# Side-chain choices in a minibinder for EutN

The target is the ethanolamine utilization protein EutN from Planctomycetota.

Target sequence: MQSALVIGNATATVKHPSLDGWRLIVLQPLDIRDEADGFPVLAIDQLGAGKGDRIFFTSDGKYIRDMTGRDDCPIRFAVQGMIDQ

Starting binder sequence: METLEKSAERKGDTVEVLVLLEGGEDYFVVVFVFDIKKKRIIEFKQAHFVDSKRTAERIYNNAAKRLKNEAGAEGVPEAIKKIKRVFQEVAEFQ

Backbone model:
Amino acid sequence: MQSALVIGNATATVKHPSLDGWRLIVLQPLDIRDEADGFPVLAIDQLGAGKGDRIFFTSDGKYIRDMTGRDDCPIRFAVQGMIDQ
Amino acid sequence: METLEKSAERKGDTVEVLVLLEGGEDYFVVVFVFDIKKKRIIEFKQAHFVDSKRTAERIYNNAAKRLKNEAGAEGVPEAIKKIKRVFQEVAEFQ
């Protein structure tokens, strides 16, 4: 579980059925000092996070399979929770 | 991952970059903002990934109309290097 800043969203075609109905967002992972930690990653969002929001995310494949009900999702990250500032 | 097209427009200390990338069977059209001094992507304005080159080129060309095409501007090579890393894992999965 790591925090991140939402810096945008992404759109996929309907030909990726594991992504149908899901929002894709772009996250800038943060370290414990809230500084940028590496490069941005794509994530699935079910919580309605928007640009500028702080969130927690996971790279746990089991979480994503449980969330989507599929094992063919090309996205390796998912939003787990929102952080109020 | 291969860069098929690129466009850019410098806006002060940032550069807005548009790229069309090909990786695996997917195409990525991305409009993003790169901070030249911090050497960091700070915003994604548009990010599409599609499985049709024709669709990707249409999206790219429509977005390119809004840029002054300063692809040689400061920061563009590093911005493109970093944006490729964002989509690398998605391309490798498929």

All structures and outcomes here are computed predictions, not experimental measurements.

## The pairing strand and its flanks

Could V50L/R85F boost predicted binding? In the starting binder, Val50 on strand 4 rests against the target's Thr13, and Arg85 on helix 2 against the target's Phe39.

No, binding likely stays level, and the start remains the working design. Leu50 and Phe85 keep the same partners. An aromatic ring can plausibly cover Phe39 much as arginine's long side chain does.

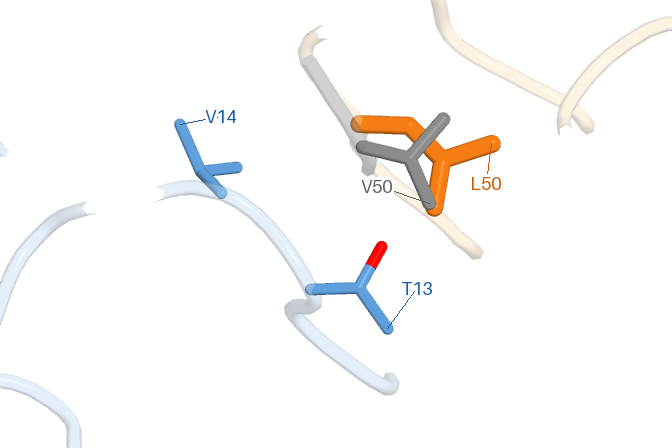
V50L is shown with the old side chain in gray, the new one in orange, and target residues Thr13 and Val14 in blue. Only one of the repeated predictions is pictured each time, with dashes for its possible hydrogen bonds; the description keeps to bonds found in a majority of the models.

Does predicted binding go down after F44Y/Q94N? The binder's Phe44, on strand 4, makes a backbone hydrogen bond with target Ile7 and lies against Ile7 and Val26. Its terminal Gln94 hydrogen-bonds to target His16.

Yes, it is predicted to fall sharply, and the variant is set aside. The binder cannot be placed reliably, so its new contacts are unknown. Tyrosine's hydroxyl may fit poorly on that nonpolar patch, but either substitution could be responsible.

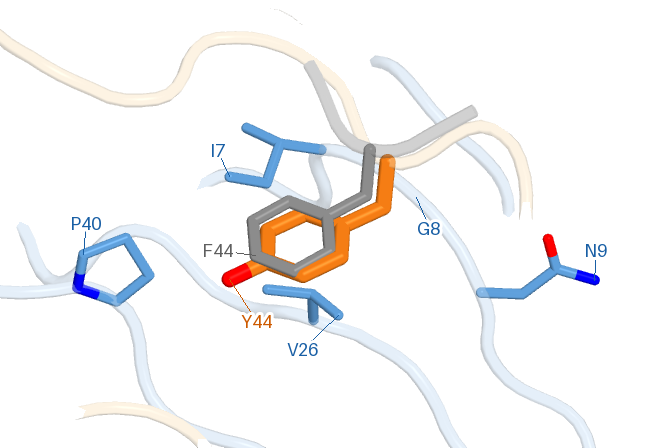
F44Y is shown with target residues Ile7, Gly8, Asn9, Val26 and Pro40.

Is the F44V variant predicted to bind more strongly than the working design? It changes only Phe44, the binder's ring against target Ile7 and Val26.

Yes, much more strongly in the model, and it becomes the working design. Val44 keeps the backbone bond to Ile7 and the contact with Val26, but no longer presses against Ile7. Valine favors β-strands, and its smaller size probably lets the binder and target strands meet more comfortably.

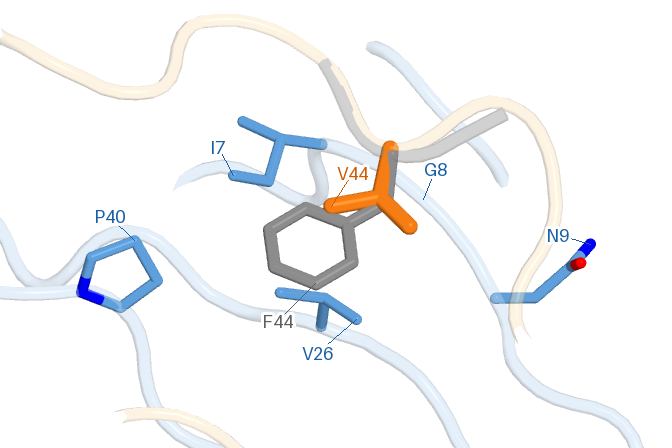
F44V is shown beside the target's Ile7 to Asn9, Val26 and Pro40.

## Helix 2 and the rim

Could E89N raise the expected affinity? The binder's Glu89, on helix 2, lies along target Arg76 and forms a salt bridge with it.

No, the expected affinity holds steady, and the substitution is not kept. Asn89 only grazes target Pro74 and Arg76. Binder Phe49 trades target Ala10 and Leu24 for Val14, while binder Asp51 gains a hydrogen bond to the backbone of target Lys15. The salt bridge may be worth little, or these adjustments may offset its loss.

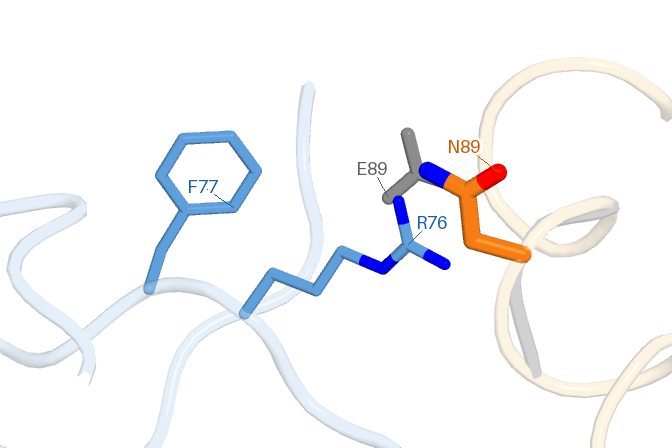
E89N is shown with target residues Arg76 and Phe77.

Does modelled binding weaken with K82F? The binder's Lys82, also on helix 2, leans on target Phe39.

No, it is modelled as about the same, so Lys82 stays. Phe82 meets the same ring. Lysine's hydrocarbon stem may already supply what this spot can use.

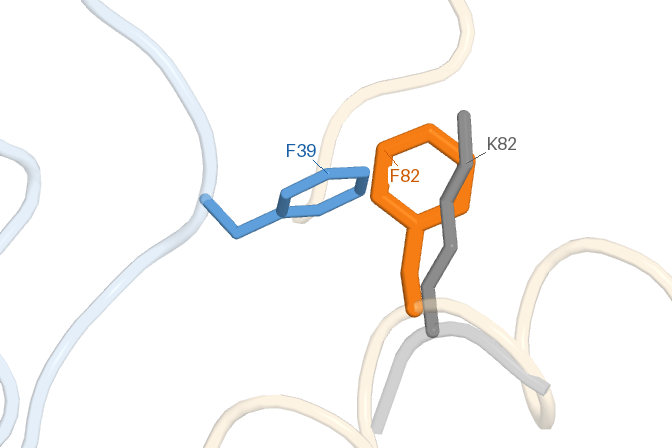
K82F is shown next to target Phe39.

Is the D51Y variant a stronger predicted binder than the working design? The binder's Asp51, in the loop after strand 4, touches target Val14.

No, it is predicted to be far weaker and is dropped. Tyr51 reaches target Val14, His16 and Pro74, but the binder shifts and its Phe93 leaves target Asp72 and Cys73. The large ring seems to make room for itself at the expense of the overall fit.

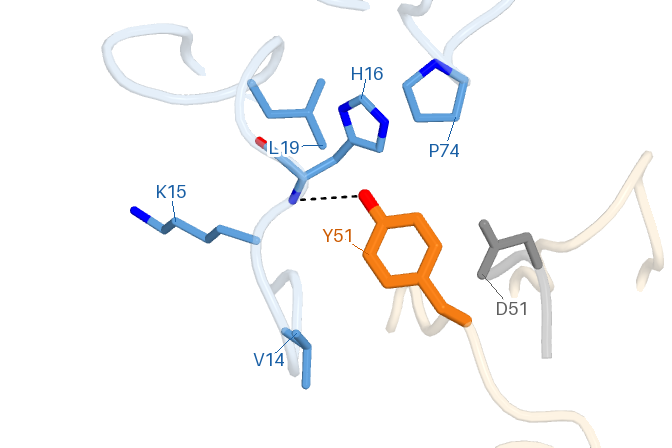
D51Y is shown near target Val14, His16 and Pro74, with the old binder laid onto the new pose.

Could R40V/R85I improve computed binding? The binder's Arg40, on strand 4, contacts target Ala36, and its Arg85 covers target Phe39.

No, computed binding drops steeply, so both arginines stay. Val40 hardly reaches Ala36 and Ile85 has no lasting partner, although binder Phe49 picks up target Val14. Since phenylalanine was tolerated at 85, reach may matter more than charge there, but the loss cannot be assigned to one substitution.

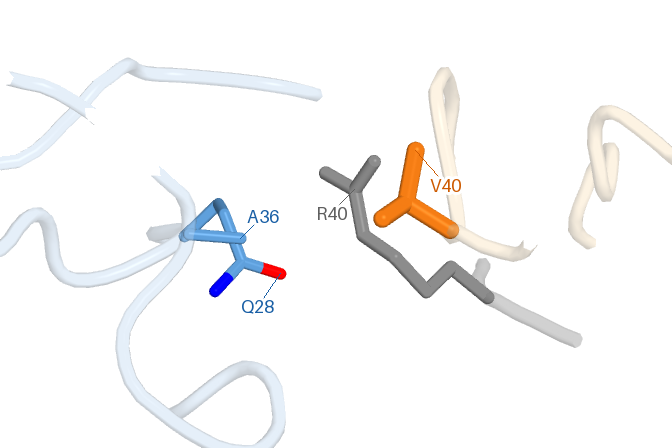
R40V is shown with target residues Gln28 and Ala36.

## Around the target's Val14 to His16 loop

Does predicted binding decline after F49I? The binder's Phe49, on strand 4, spreads over target Ala10, Ala12, Leu24 and Leu42, while its backbone hydrogen-bonds with target Thr11, Thr13 and Val14.

No, it is predicted to rise instead, and F49I joins F44V in the working design. Ile49 keeps the backbone bonds to Thr11 and Thr13 and sits on Ala12, and binder Val90 now meets target His16. As at position 44, a smaller β-branched residue does better while touching less, perhaps because it supports the extended backbone that strand pairing needs.

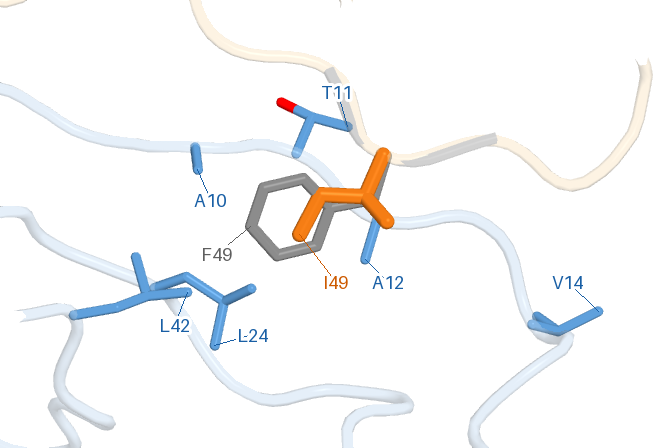
F49I is shown among target residues Ala10, Thr11, Ala12, Val14, Leu24 and Leu42.

Is E25F/V86N expected to bind more tightly than the working design? The binder's loop residue Glu25 forms a salt bridge with target Lys15, and its Val86, on helix 2, sits against target Pro40.

No, it is expected to bind far more weakly, and neither substitution is kept. Phe25 has a backbone hydrogen bond to Lys15 in place of the salt bridge, Asn86 still touches Pro40, and binder Val90 loses target His16. A polar amide against nonpolar proline is a plausible cost, as is the missing charge pair.

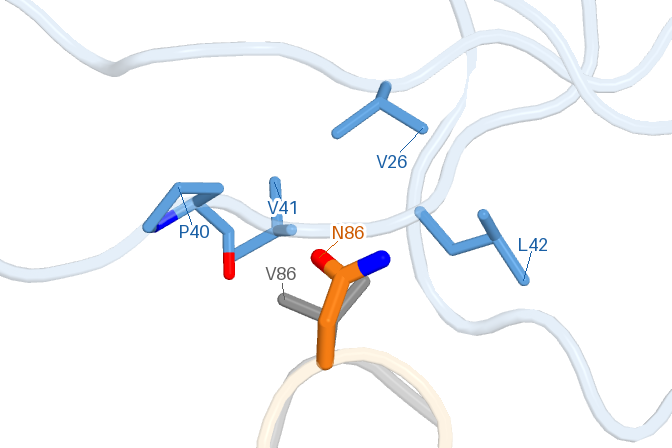
V86N is shown with target residues Val26, Pro40, Val41 and Leu42.

Could V86I/F93Y strengthen predicted binding? The binder's Val86 touches target Pro40, and Phe93, in its tail, lies across target Asp72, Cys73 and Pro74.

No, binding likely stays level, and the working design is unchanged. Ile86 adds target Val26 and Phe39. Tyr93 contacts target His16, Asp72 and Pro74 and hydrogen-bonds to the Asp72 backbone. Binder Ile49 and Asp51 gain target Val14, but binder Ile41, Asp51 and Val90 lose target Pro40, Lys15 and His16, respectively. The gains and losses may cancel.

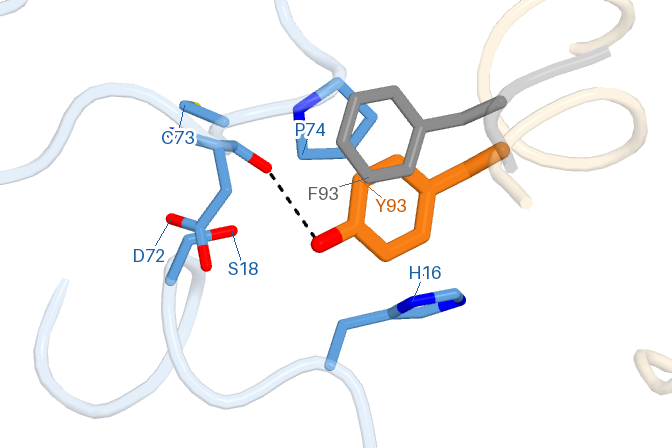
F93Y is shown with target residues His16, Ser18, Asp72, Cys73 and Pro74.

Does computed affinity fall with I42L/F93N? The binder's Ile42, on strand 4, only brushes target Ile7, while its Phe93 covers the target's Asp72 to Pro74.

No, computed affinity is about equal, and the variant is not adopted. Leu42 remains marginal, while Asn93 touches Pro74 and hydrogen-bonds to its backbone. Binder Ile49 and Asp51 again gain target Val14, as Asp51 leaves target Lys15 and binder Val90 leaves target His16. The new hydrogen bond may help make up for the missing ring.

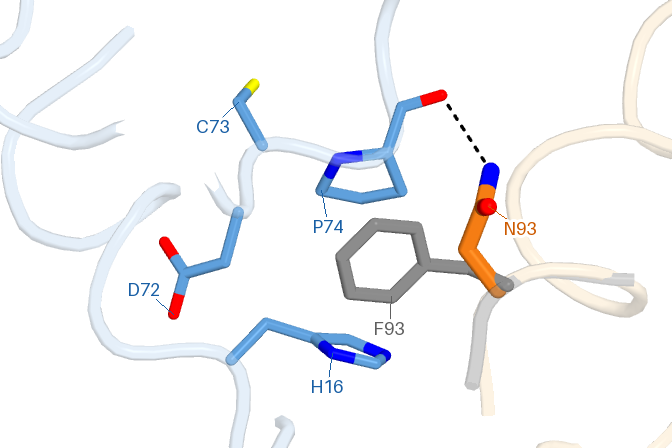
F93N is shown beside target residues His16, Asp72, Cys73 and Pro74.

Is the E25D variant modelled as a stronger binder? It shortens the binder's Glu25, which pairs with target Lys15.

No, it is modelled as equivalent, and Glu25 stays. Asp25 forms the same salt bridge, probably because a loop and a flexible lysine can absorb the difference in length.

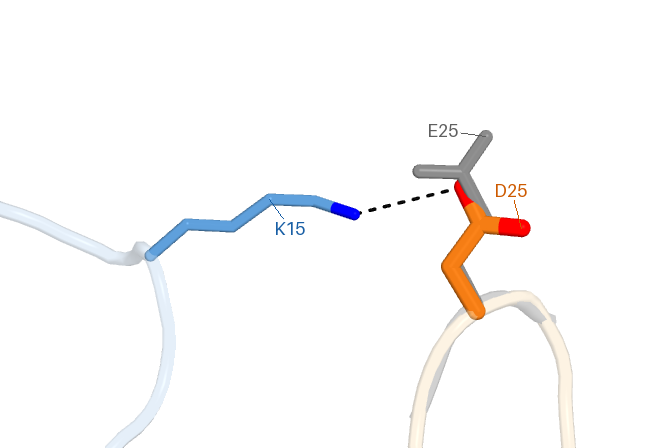
E25D is shown with target Lys15.

## The strand opposite the target's Ala10 and Thr11

Could A47E/H48F boost the expected binding? The binder's Ala47 nestles against target Ala10 and shares a backbone hydrogen bond with target Thr11, which binder His48 only skims.

No, it likely reduces binding greatly, and the variant is discarded. Glu47 makes only faint contact with the target's Asn9 to Thr11, Leu24, Val26 and Leu42, and Phe48 finds no stable partner. Binder positions 47 and 49 lose their backbone bonds to Thr11, while binder Ile49 and Ile41 leave target Ala12 and Pro40, respectively. A charge in these largely nonpolar surroundings may pry the strands apart, though Phe48 could contribute.

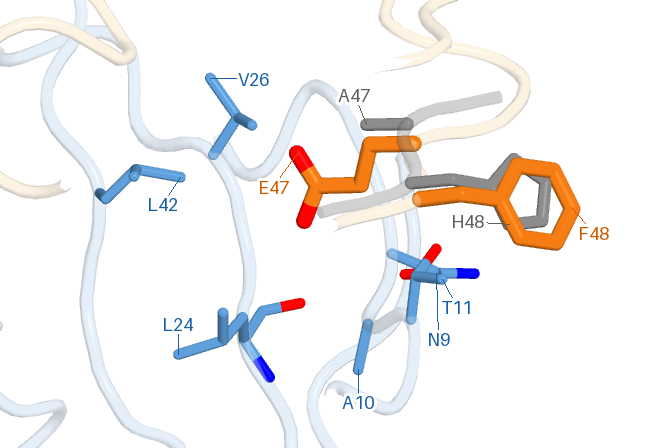
A47E/H48F is shown with the target's Asn9 to Thr11, Leu24, Val26 and Leu42.

Does predicted binding go down after D26Y/A47L? The binder's Asp26, on strand 3, hydrogen-bonds to target His16, and its Ala47 holds target Ala10 and Thr11.

No, it is predicted to stay level, and the working design stands. Tyr26 both bonds to and rests on His16, and Leu47 keeps alanine's contacts. Binder His48 settles on Thr11, binder Ile49 moves a backbone bond from Thr11 to target Val14 and leaves Ala12, and binder Glu25 loses its salt bridge. That leucine is tolerated suggests bulk alone at 47 does not explain the previous result.

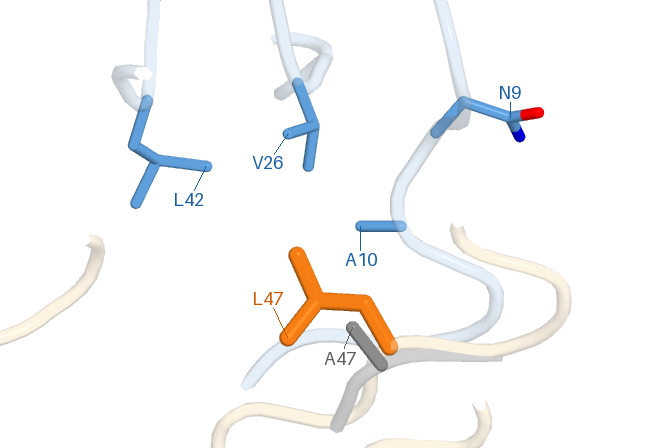
A47L is shown among target residues Asn9, Ala10, Val26 and Leu42.

Is the H48T variant a stronger computed binder than the working design? The binder's His48 has only a glancing contact with target Thr11.

No, the two are computed to be equivalent, so His48 remains. Thr48 is just as loosely engaged. A strand-favoring residue apparently adds little where the side chain hardly meets the target.

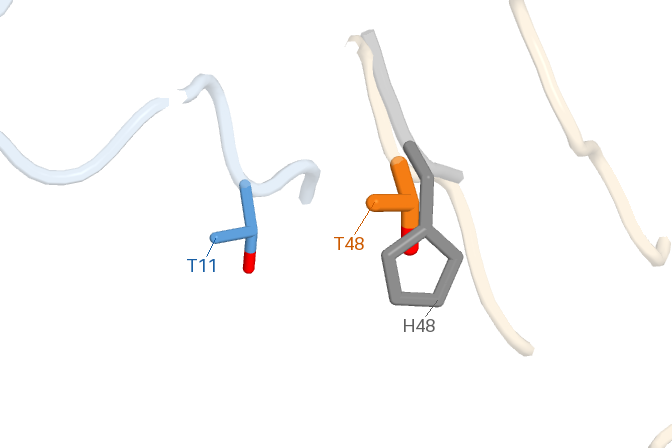
H48T is shown next to target Thr11.

## The surface by the target's His16 and Arg76

Could D26N/E89N increase predicted affinity? The binder's Asp26 hydrogen-bonds to target His16, and its Glu89 forms a salt bridge with target Arg76.

Yes, affinity likely increases, and both substitutions enter the working design. Asn26 lightly touches target Val14, and Asn89 target Pro74 and Arg76. Binder Asp51 now rests on Val14 instead of target Lys15 and bonds to the Lys15 backbone, while binder Phe93 gains target Leu19. The binder's Glu25 loses its salt bridge, and its Val90 leaves His16.

Releasing the polar contacts may let neighboring residues settle better. E89N alone was neutral, but that was with Phe49 present, and D26N was never tried alone, so the gain belongs to the pair.

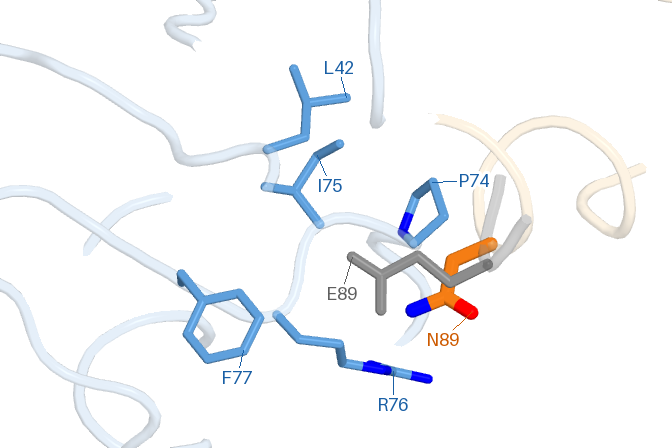
E89N is shown with the target's Leu42 and Pro74 to Phe77.

Does modelled binding weaken after N89L/V90N? On helix 2, the binder's Asn89 skims target Pro74 and Arg76, and its Val90 sits loosely among target Leu19, Leu42, Pro74 and Ile75.

Yes, it is modelled as weaker, and the variant is not kept. Leu89 scarcely reaches Arg76, and Asn90 lies against Leu42. Binder Val44 gains a backbone hydrogen bond to target Lys51 and binder Glu92 a salt bridge with Arg76, but binder Glu43 and Phe93 stop resting on target Lys51 and His16, respectively. An amide in a nonpolar hollow may be the cost, although the substitutions were not separated.

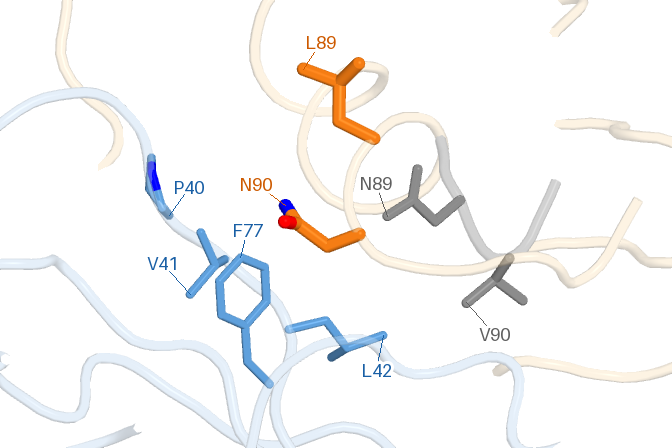
N89L/V90N is shown near target Pro40, Val41, Leu42 and Phe77, with the old binder laid onto the new pose.

## The whole interface

The best design carries D26N/F44V/F49I/E89N. It is predicted to bind far better than the start, and its interface is modelled with confidence.

Final binder sequence: METLEKSAERKGDTVEVLVLLEGGENYFVVVFVFDIKKKRIIEVKQAHIVDSKRTAERIYNNAAKRLKNEAGAEGVPEAIKKIKRVFQNVAEFQ

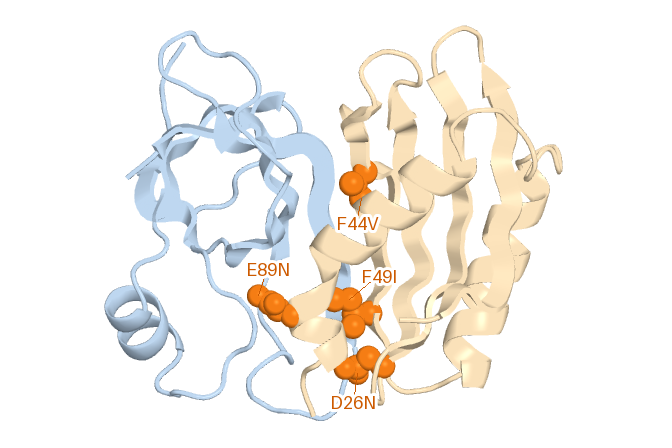
The final complex is shown with the target in pale blue, the binder in pale orange, and side chains that differ from the start as orange spheres.

The predictions favor a binder strand that pairs with the target's Ile7, Thr11 and Thr13 through the backbone of positions 44, 47 and 49. Nonpolar side chains suit it: valine at 44 and isoleucine at 49 each outperform phenylalanine, and alanine suffices at 47.

Around that strand, they favor long side chains at binder positions 40, 82 and 85 to reach target Ala36 and Phe39, and nonpolar ones at 86, 87 and 90 facing target Pro40 and Leu42. The binder's Glu43 pairs with target Lys51, its small Asp51 fits beside target Val14 and Lys15, and its position 93 accepts several ways of meeting target Pro74. Asparagines at binder positions 26 and 89 are together preferred to the acids.

The predictions argue against tyrosine at binder position 51. With less certainty, since these came in paired substitutions, they also discourage tyrosine at 44, a charge at 47, polar residues at 86 or 90, and shortening both 40 and 85.